A tyrosine on a helix of the target, an ester cyclase from Actinomycetes, lies among several side chains of the starting nanobody. Around it are a leucine of the same helix, a hydrophobic loop, a strand bearing histidine and glutamate, and the target's N-terminal segment. All structures and binding outcomes described here come from computation, not experiment.

Target sequence: MKQPNGVAQIGEFRRAVPDYDVVHEDFVVGEDRVAVRNTVSGTHQGAFLGFEPTGRRITMRTLDIHQVRDGRIVATWHLEDYGGLLAQLSAPAGAAVPGAWA

Starting nanobody: QVQLQESGGGLVQAGSSLRLACAATGSGFSIILAGWYRQAPGKQRGMVAIILSSGRPFYADSVKGRFTISRDNAKNTVYLQMNSLKPEDTATYYCHALARYRDEYGIDEDFYWGQGTQVTVSS

Numbering is sequential along each chain and follows no antibody scheme. Edits are always to the binder, and each trial is compared with the reference, the best design up to that point.

## Trial 1

R56T/F111L alters CDR2 residue R56, which grazes target G83 and A87, and CDR3 residue F111, which rests against target Q9, F48 and L49. The result is a large predicted loss. No reliable complex is modelled. Losing a ring from a hydrophobic patch is a plausible cause, though the edits are not separated.

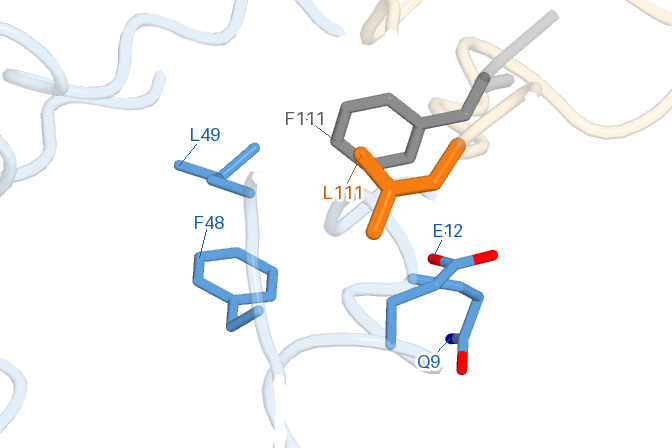
F111L beside target Q9, E12, F48 and L49, with the old side chain gray, the new one orange and target residues blue. Dashes in these pictures mark polar contacts in a single prediction; the text follows the consensus of the predictions, so the two can differ.

## Trial 2

In L52F/L98D/Y112E, L52 of CDR2 starts against target Y82 and L86. In CDR3, L98 also meets Y82, while Y112 has no stable partner. A large predicted loss follows, and the binder cannot be placed with confidence. A carboxylate against the tyrosine ring may be costly, as may extra bulk at 52.

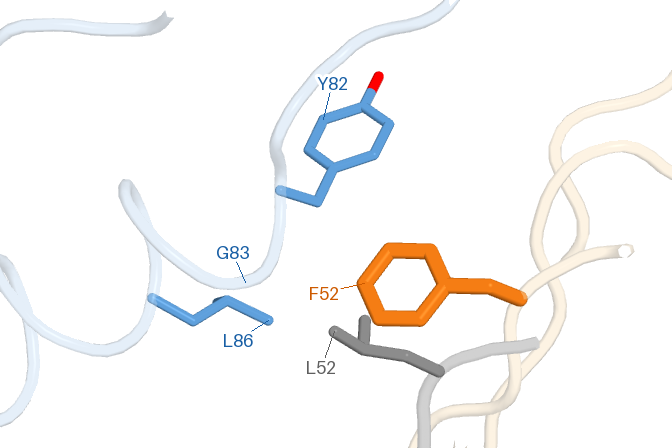
L52F with target Y82, G83 and L86.

## Trial 3

R56S/E109H removes the arginine that brushes target G83 and A87 and a CDR3 glutamate close to the like-charged target E80. Predicted binding is essentially unchanged, and the reference stays. S56 makes no lasting contact, while H109 lies against target I10 and H78. Any relief of repulsion may be offset elsewhere: binder R100 loses its salt bridge to target E80, and binder M47 leaves target F51.

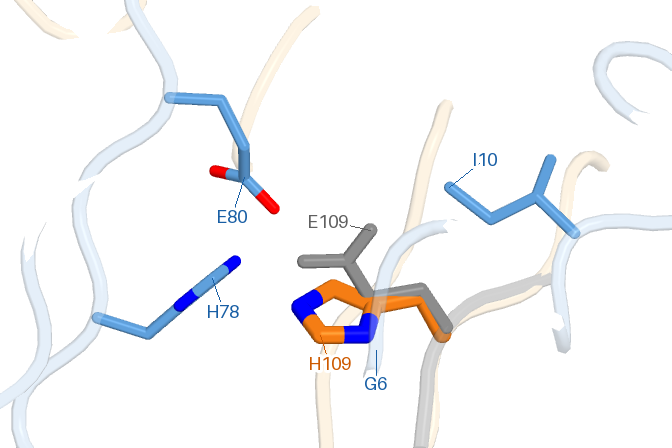
E109H with target G6, I10, H78 and E80, the old binder superimposed on the new pose.

## Trial 4

Y101F/D110Y replaces CDR3 residues that have no consistent contact with the target. The pair brings a large predicted gain and becomes the reference. F101 meets target Q3, and Y110 spreads across Q3, G6, V7 and A8. Binder E109 now forms a main-chain hydrogen bond with target Q9, binder L98 reaches Q9, and binder F58 reaches target G83. Broad rings probably suit the small residues and exposed backbone of the N-terminal segment, although neither edit can be credited alone.

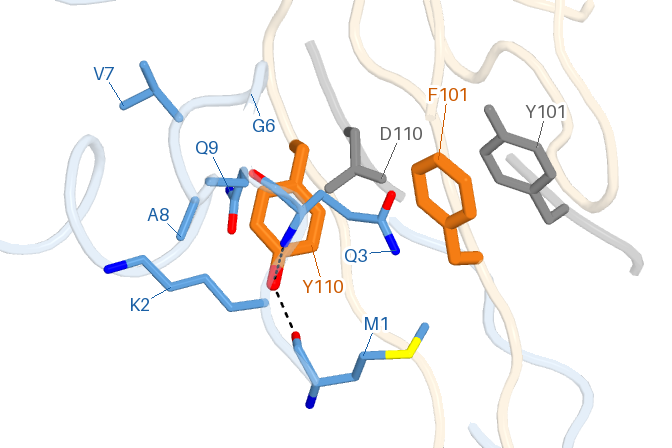
D110Y and Y101F along target Q3, G6, V7, A8 and Q9.

## Trial 5

L98H changes the leucine lying against target Q9 and Y82. This edit alone causes a large predicted loss. H98 keeps both neighbours, and binder Y37 adds target G50, so the contacts do not explain the result. A flat, polar imidazole may fit this space less well than leucine, or be costly to bury.

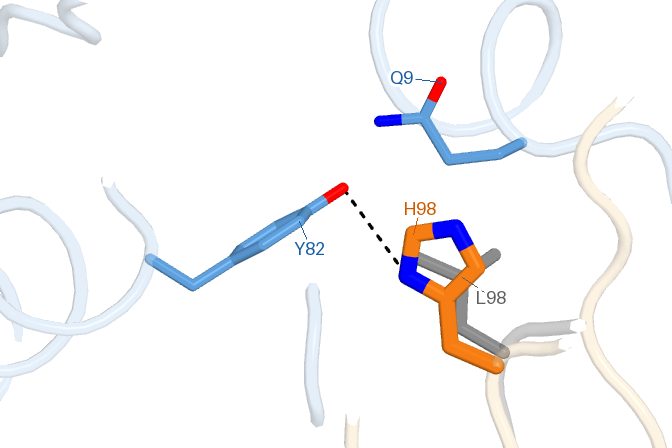
L98H with target Q9 and Y82.

## Trial 6

R56H/F58T/R100Y spans CDR2 and CDR3. R56 skims target G83 and A87, and F58 covers G83 and L86. R100 lies along target H78, hydrogen-bonds to its backbone and pairs with E80. The predicted loss is large, with no dependable pose. Giving up helix packing and strand bonding together may be too much.

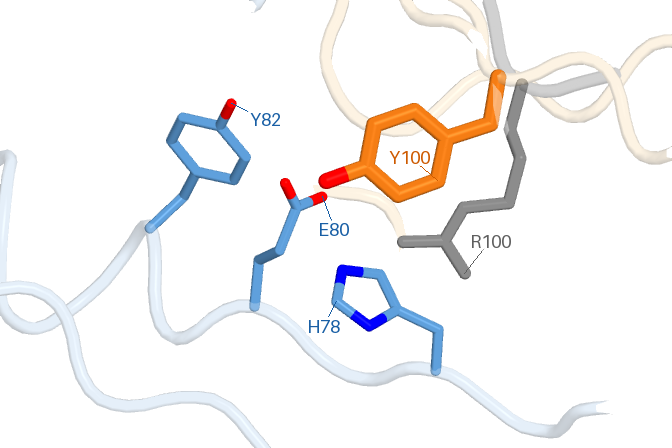
R100Y with target H78, E80 and Y82, the variant superimposed on the earlier design's pose.

## Trial 7

I107F enlarges a CDR3 residue that rests on target T76. It yields a predicted gain and is carried forward. F107 keeps T76 and extends to H78, while binder M47 picks up target G50. The ring likely spans these neighbouring strand side chains better than isoleucine can.

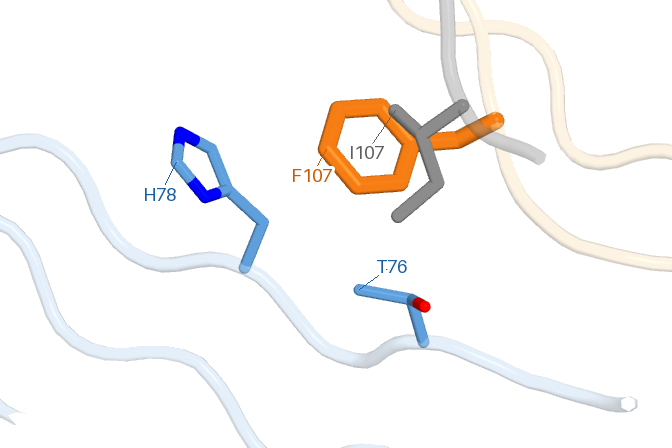
I107F with target T76 and H78.

## Trial 8

R100Y/Y110V exchanges the arginine bonded to target H78 and E80 and the tyrosine covering target Q3, G6, V7 and A8. The outcome is a predicted loss. Y100 only brushes H78, without the hydrogen bond or salt bridge. V110 no longer reaches A8, and binder F58 leaves target G83. Lost polar bonding and reduced coverage could both contribute.

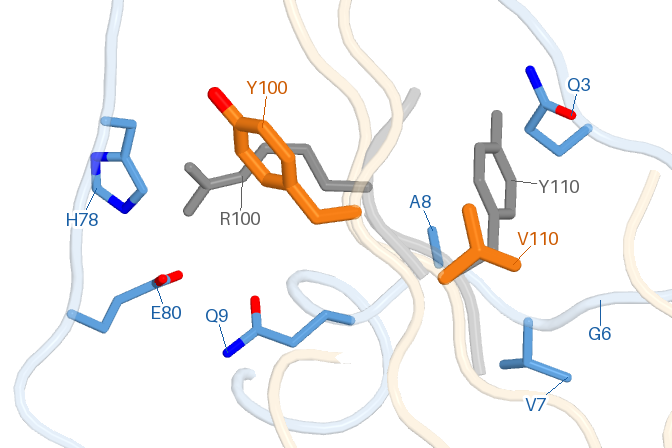
Y110V and R100Y with target Q3, G6, V7, A8, H78 and E80.

## Trial 9

E109Y/Y110D alters E109, which sits near target E80 and bonds main chain to main chain with Q9, and Y110, which covers the N-terminal segment. A large predicted loss results, and no trustworthy complex emerges. Aspartate probably forfeits the ring's packing. The starting design forms an interface with D110, however, so the bulk of Y109 may also matter.

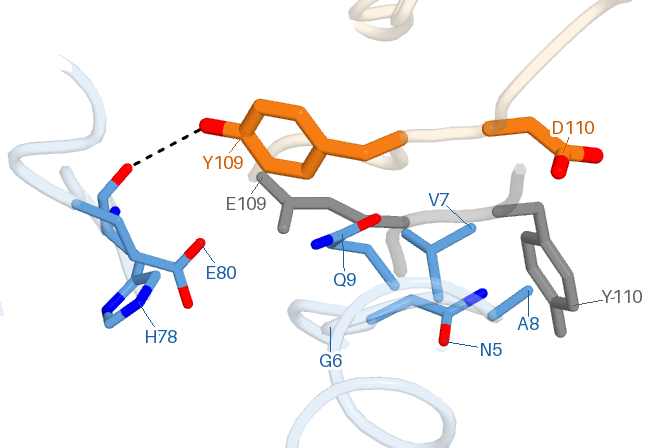
E109Y and Y110D with target G6, V7, A8, Q9 and E80.

## Trial 10

L98V/E104T shortens the leucine against target Q9 and Y82 and a CDR3 glutamate that grazes target V74. Together they give a large predicted loss. V98 only brushes target L49 and Y82, and T104 stays marginal at V74 and A75. Binder L52 also leaves Y82, and contacts shift along the target's N-terminal segment. Valine is probably too short here, consistent with a need for leucine's particular shape.

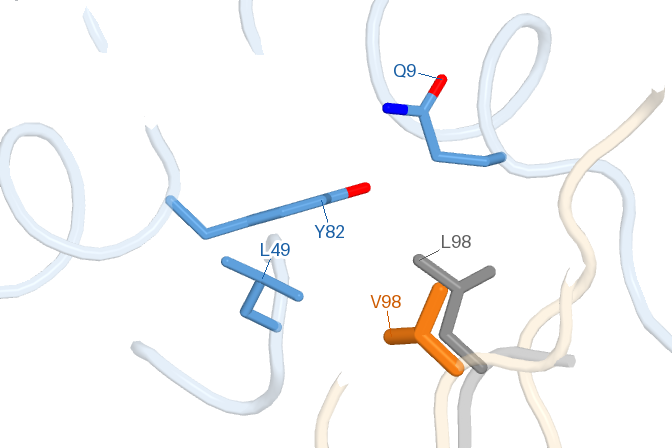
L98V with target Q9, L49 and Y82.

## Trial 11

L33E/Y105F edits L33 of CDR1, which leans on target Y82, and Y105 of CDR3, which skims the target strand from I73 to T76. The variant shows a large predicted loss and has no credible pose. Placing a charge against Y82 seems a likelier cause than removing a peripheral hydroxyl.

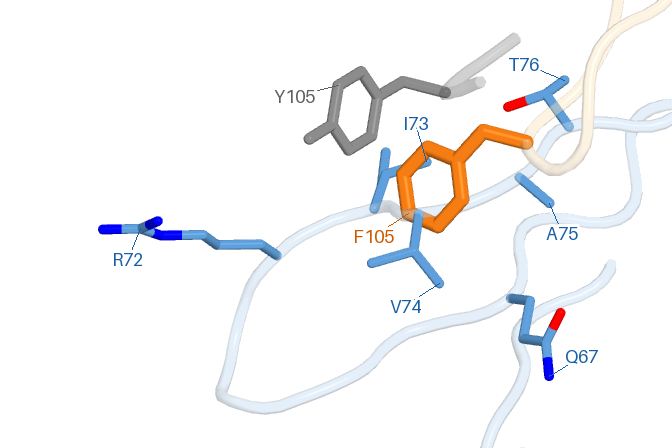
Y105F with target I73, V74, A75 and T76, the variant superimposed on the earlier design's pose.

## Trial 12

L52F/E104D changes the leucine beside target Y82 and the glutamate lightly touching target V74. The predicted loss is large. F52 contacts target Y82, G83 and L86, while D104 stays peripheral. Binder F58 leaves target G83 and gains S90, and binder M47 leaves target G50. The added ring may crowd the helix and displace the binder, so a wider footprint need not mean a better fit.

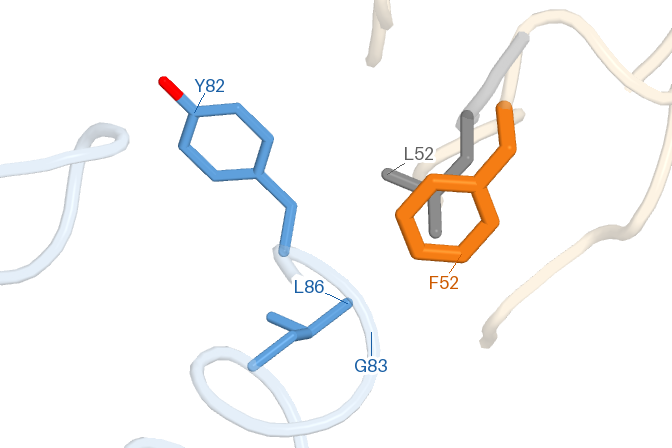
L52F with target Y82, G83 and L86.

## Trial 13

L52T/E104I/Y105E replaces the leucine on target Y82 and the CDR3 residues that skim target I73 to T76. A predicted gain makes this the reference. T52 only lightly meets target Y82, G83 and L86, and I104 and E105 remain at the strand's fringe. Binder F58 gains target A87, while binder M47 loses target G50. A smaller residue at 52 may let F58 settle on the helix, but no edit is isolated.

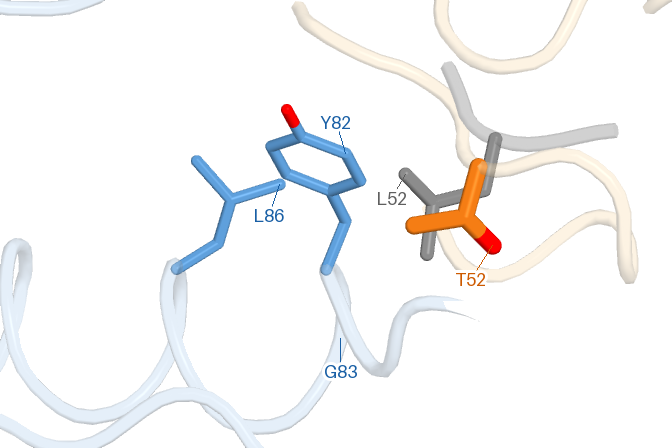
L52T with target Y82, G83 and L86.

## Trial 14

I32V/R100Q trims a CDR1 contact with target Y82 and neutralizes the arginine engaging target H78 and E80. Predicted binding holds level, and the edits are not kept. V32 still meets Y82. Q100 retains the hydrogen bond to the H78 backbone without the salt bridge, suggesting that a flexible donor matters more here than charge.

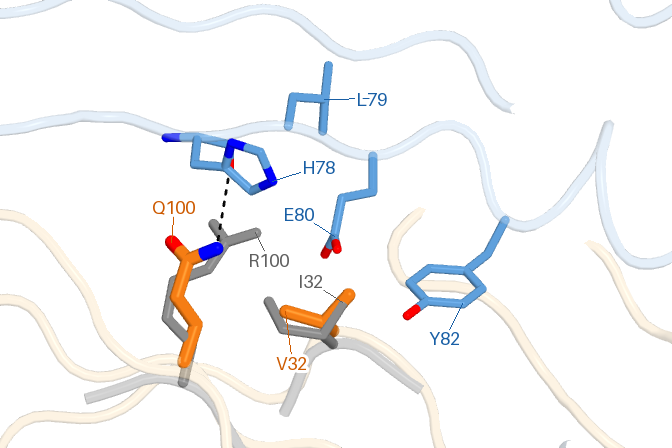
R100Q and I32V with target H78, L79, E80 and Y82.

## Trial 15

D108Y replaces a CDR3 aspartate in faint contact with target M1. There is no appreciable predicted change, so the reference stands. Y108 finds no steady partner, and binder Q1 loses its hydrogen bond to target Q3. An added ring apparently offers little without a surface to cover.

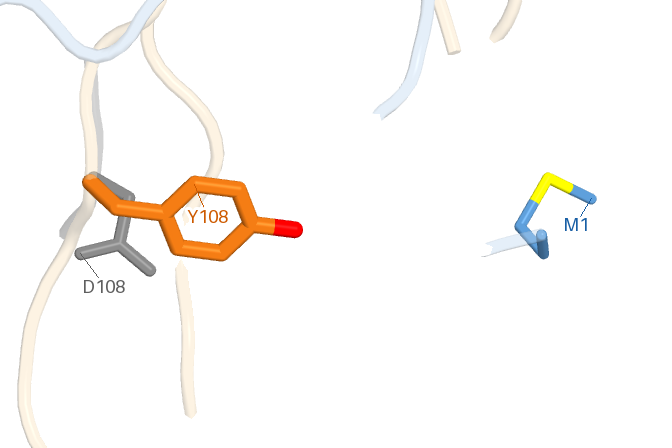
D108Y with target M1.

## Trial 16

R56K/F111L changes R56, now resting on target G83, and F111, which contacts target Q9, E12, F48 and L49 and forms a main-chain bond with V7. This produces a large predicted loss. K56 disengages. L111 keeps the V7 bond and the E12 contact but loses the rest, and new contacts elsewhere do not compensate. As R56S is tolerated in trial 3, the missing ring is the likelier cause.

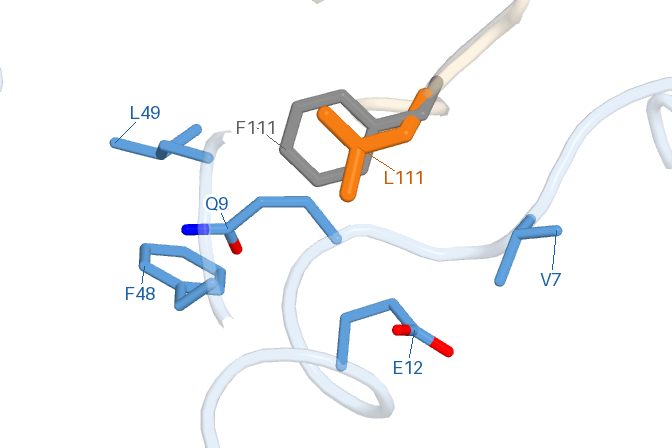
F111L with target V7, Q9, E12, F48 and L49.

## Trial 17

I50L/Y110I/F111E edits I50 of CDR2, which lies on target L86, along with the rings on the target's N-terminal segment and its F48 and L49. The combination incurs a large predicted loss. L50 keeps L86, but I110 loses target Q3. E111 retains only Q9 and the V7 bond, and binder L33 leaves target Y82. Despite new hydrogen bonds elsewhere, glutamate probably suits neither the hydrophobic loop nor the nearby acidic target E12.

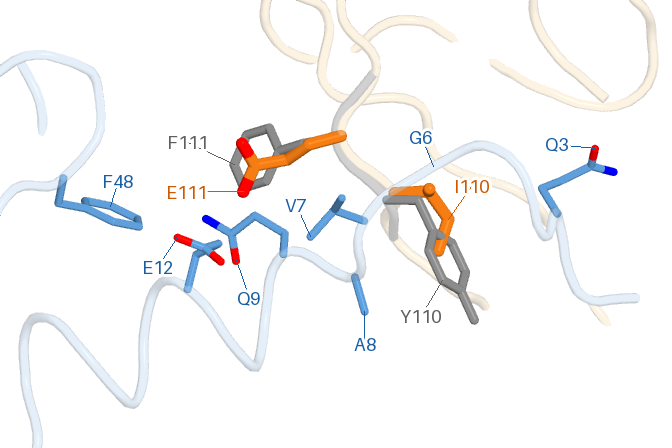
Y110I and F111E with target Q3, G6, V7, A8, Q9, E12 and F48.

## Trial 18

I32V/S54N/I104E alters I32 on target Y82, S54 of CDR2, which has no regular partner, and I104, which grazes target I73 to A75. The prediction is about even, and the reference is retained. V32 keeps Y82, N54 stays unengaged and E104 brushes I73. Binder D103 gains a salt bridge with target K2. Restoring glutamate with no net cost suggests that E104I contributes little to trial 13.

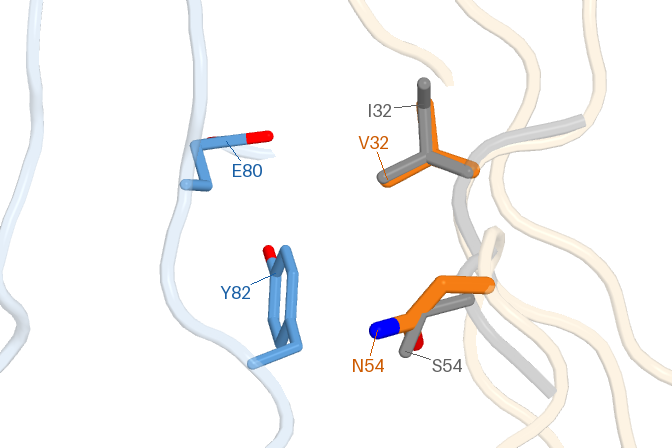
I32V and S54N with target E80 and Y82.

## Trial 19

T52I/F58H/I104L changes T52, lightly touching target Y82, G83 and L86, F58, covering G83, L86 and A87, and the peripheral I104. A predicted loss follows. I52 and L104 remain marginal, while H58 gives up the helix packing and merely brushes target S90. Binder Q1, F101 and Y110 also lose target Q3. The more polar ring at 58 is a plausible cause, though it is not tested alone.

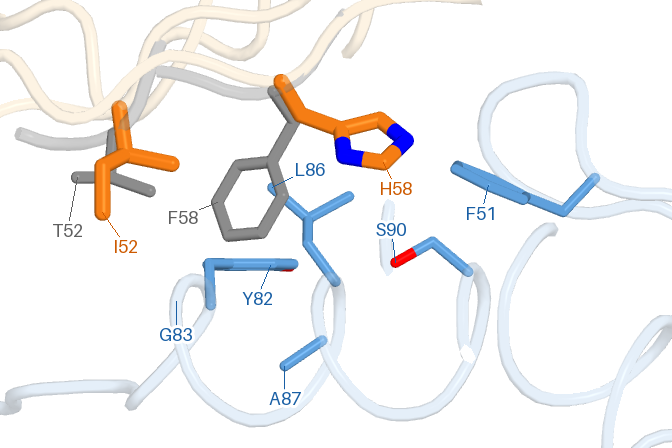
F58H and T52I with target Y82, G83, L86, A87 and S90.

## What the predictions favor

The best design comes from trial 13 and carries L52T/Y101F/E104I/Y105E/I107F/D110Y. It has a confidently modelled interface and a large predicted gain over the start.

Final nanobody: QVQLQESGGGLVQAGSSLRLACAATGSGFSIILAGWYRQAPGKQRGMVAIITSSGRPFYADSVKGRFTISRDNAKNTVYLQMNSLKPEDTATYYCHALARFRDIEGFDEYFYWGQGTQVTVSS

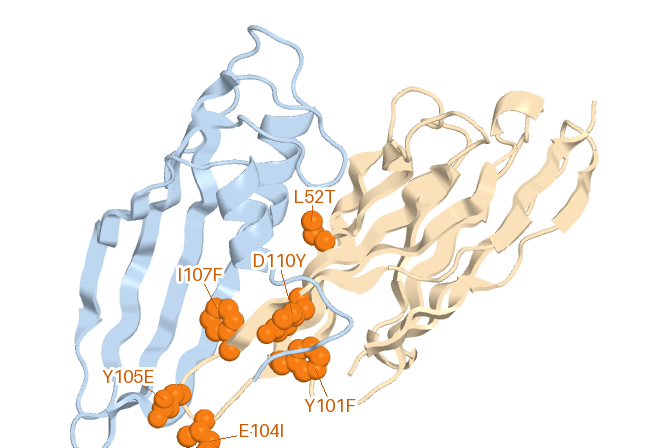
The final complex, with the target pale blue, the binder pale orange and side chains that differ from the start as orange spheres.

On the target helix, the predictions favor nonpolar cover: binder L98, L33 and isoleucine or valine at 32 around Y82, with binder I50 and F58 against L86. L98 has the most direct support, since histidine alone brings a large predicted loss. Threonine suits position 52, whereas both variants with phenylalanine there fare poorly.

Aromatic CDR3 residues are favored where they have a surface to cover: F111 against target F48 and L49, Y110 and F101 on the N-terminal segment, and F107 across T76 and H78. The binder backbone at 109 and 111 pairs with target Q9 and V7, and framework Y37 holds target L49. Position 100 appears to need a donor to the target H78 backbone, either arginine or glutamine, while binder positions 54, 104 and 108 look more permissive.

The predictions argue against acidic residues at binder positions 33, 98 and 111, extra bulk at 52, and smaller or more polar replacements for the rings at 58, 110 and 111, although most of this evidence comes from combined edits.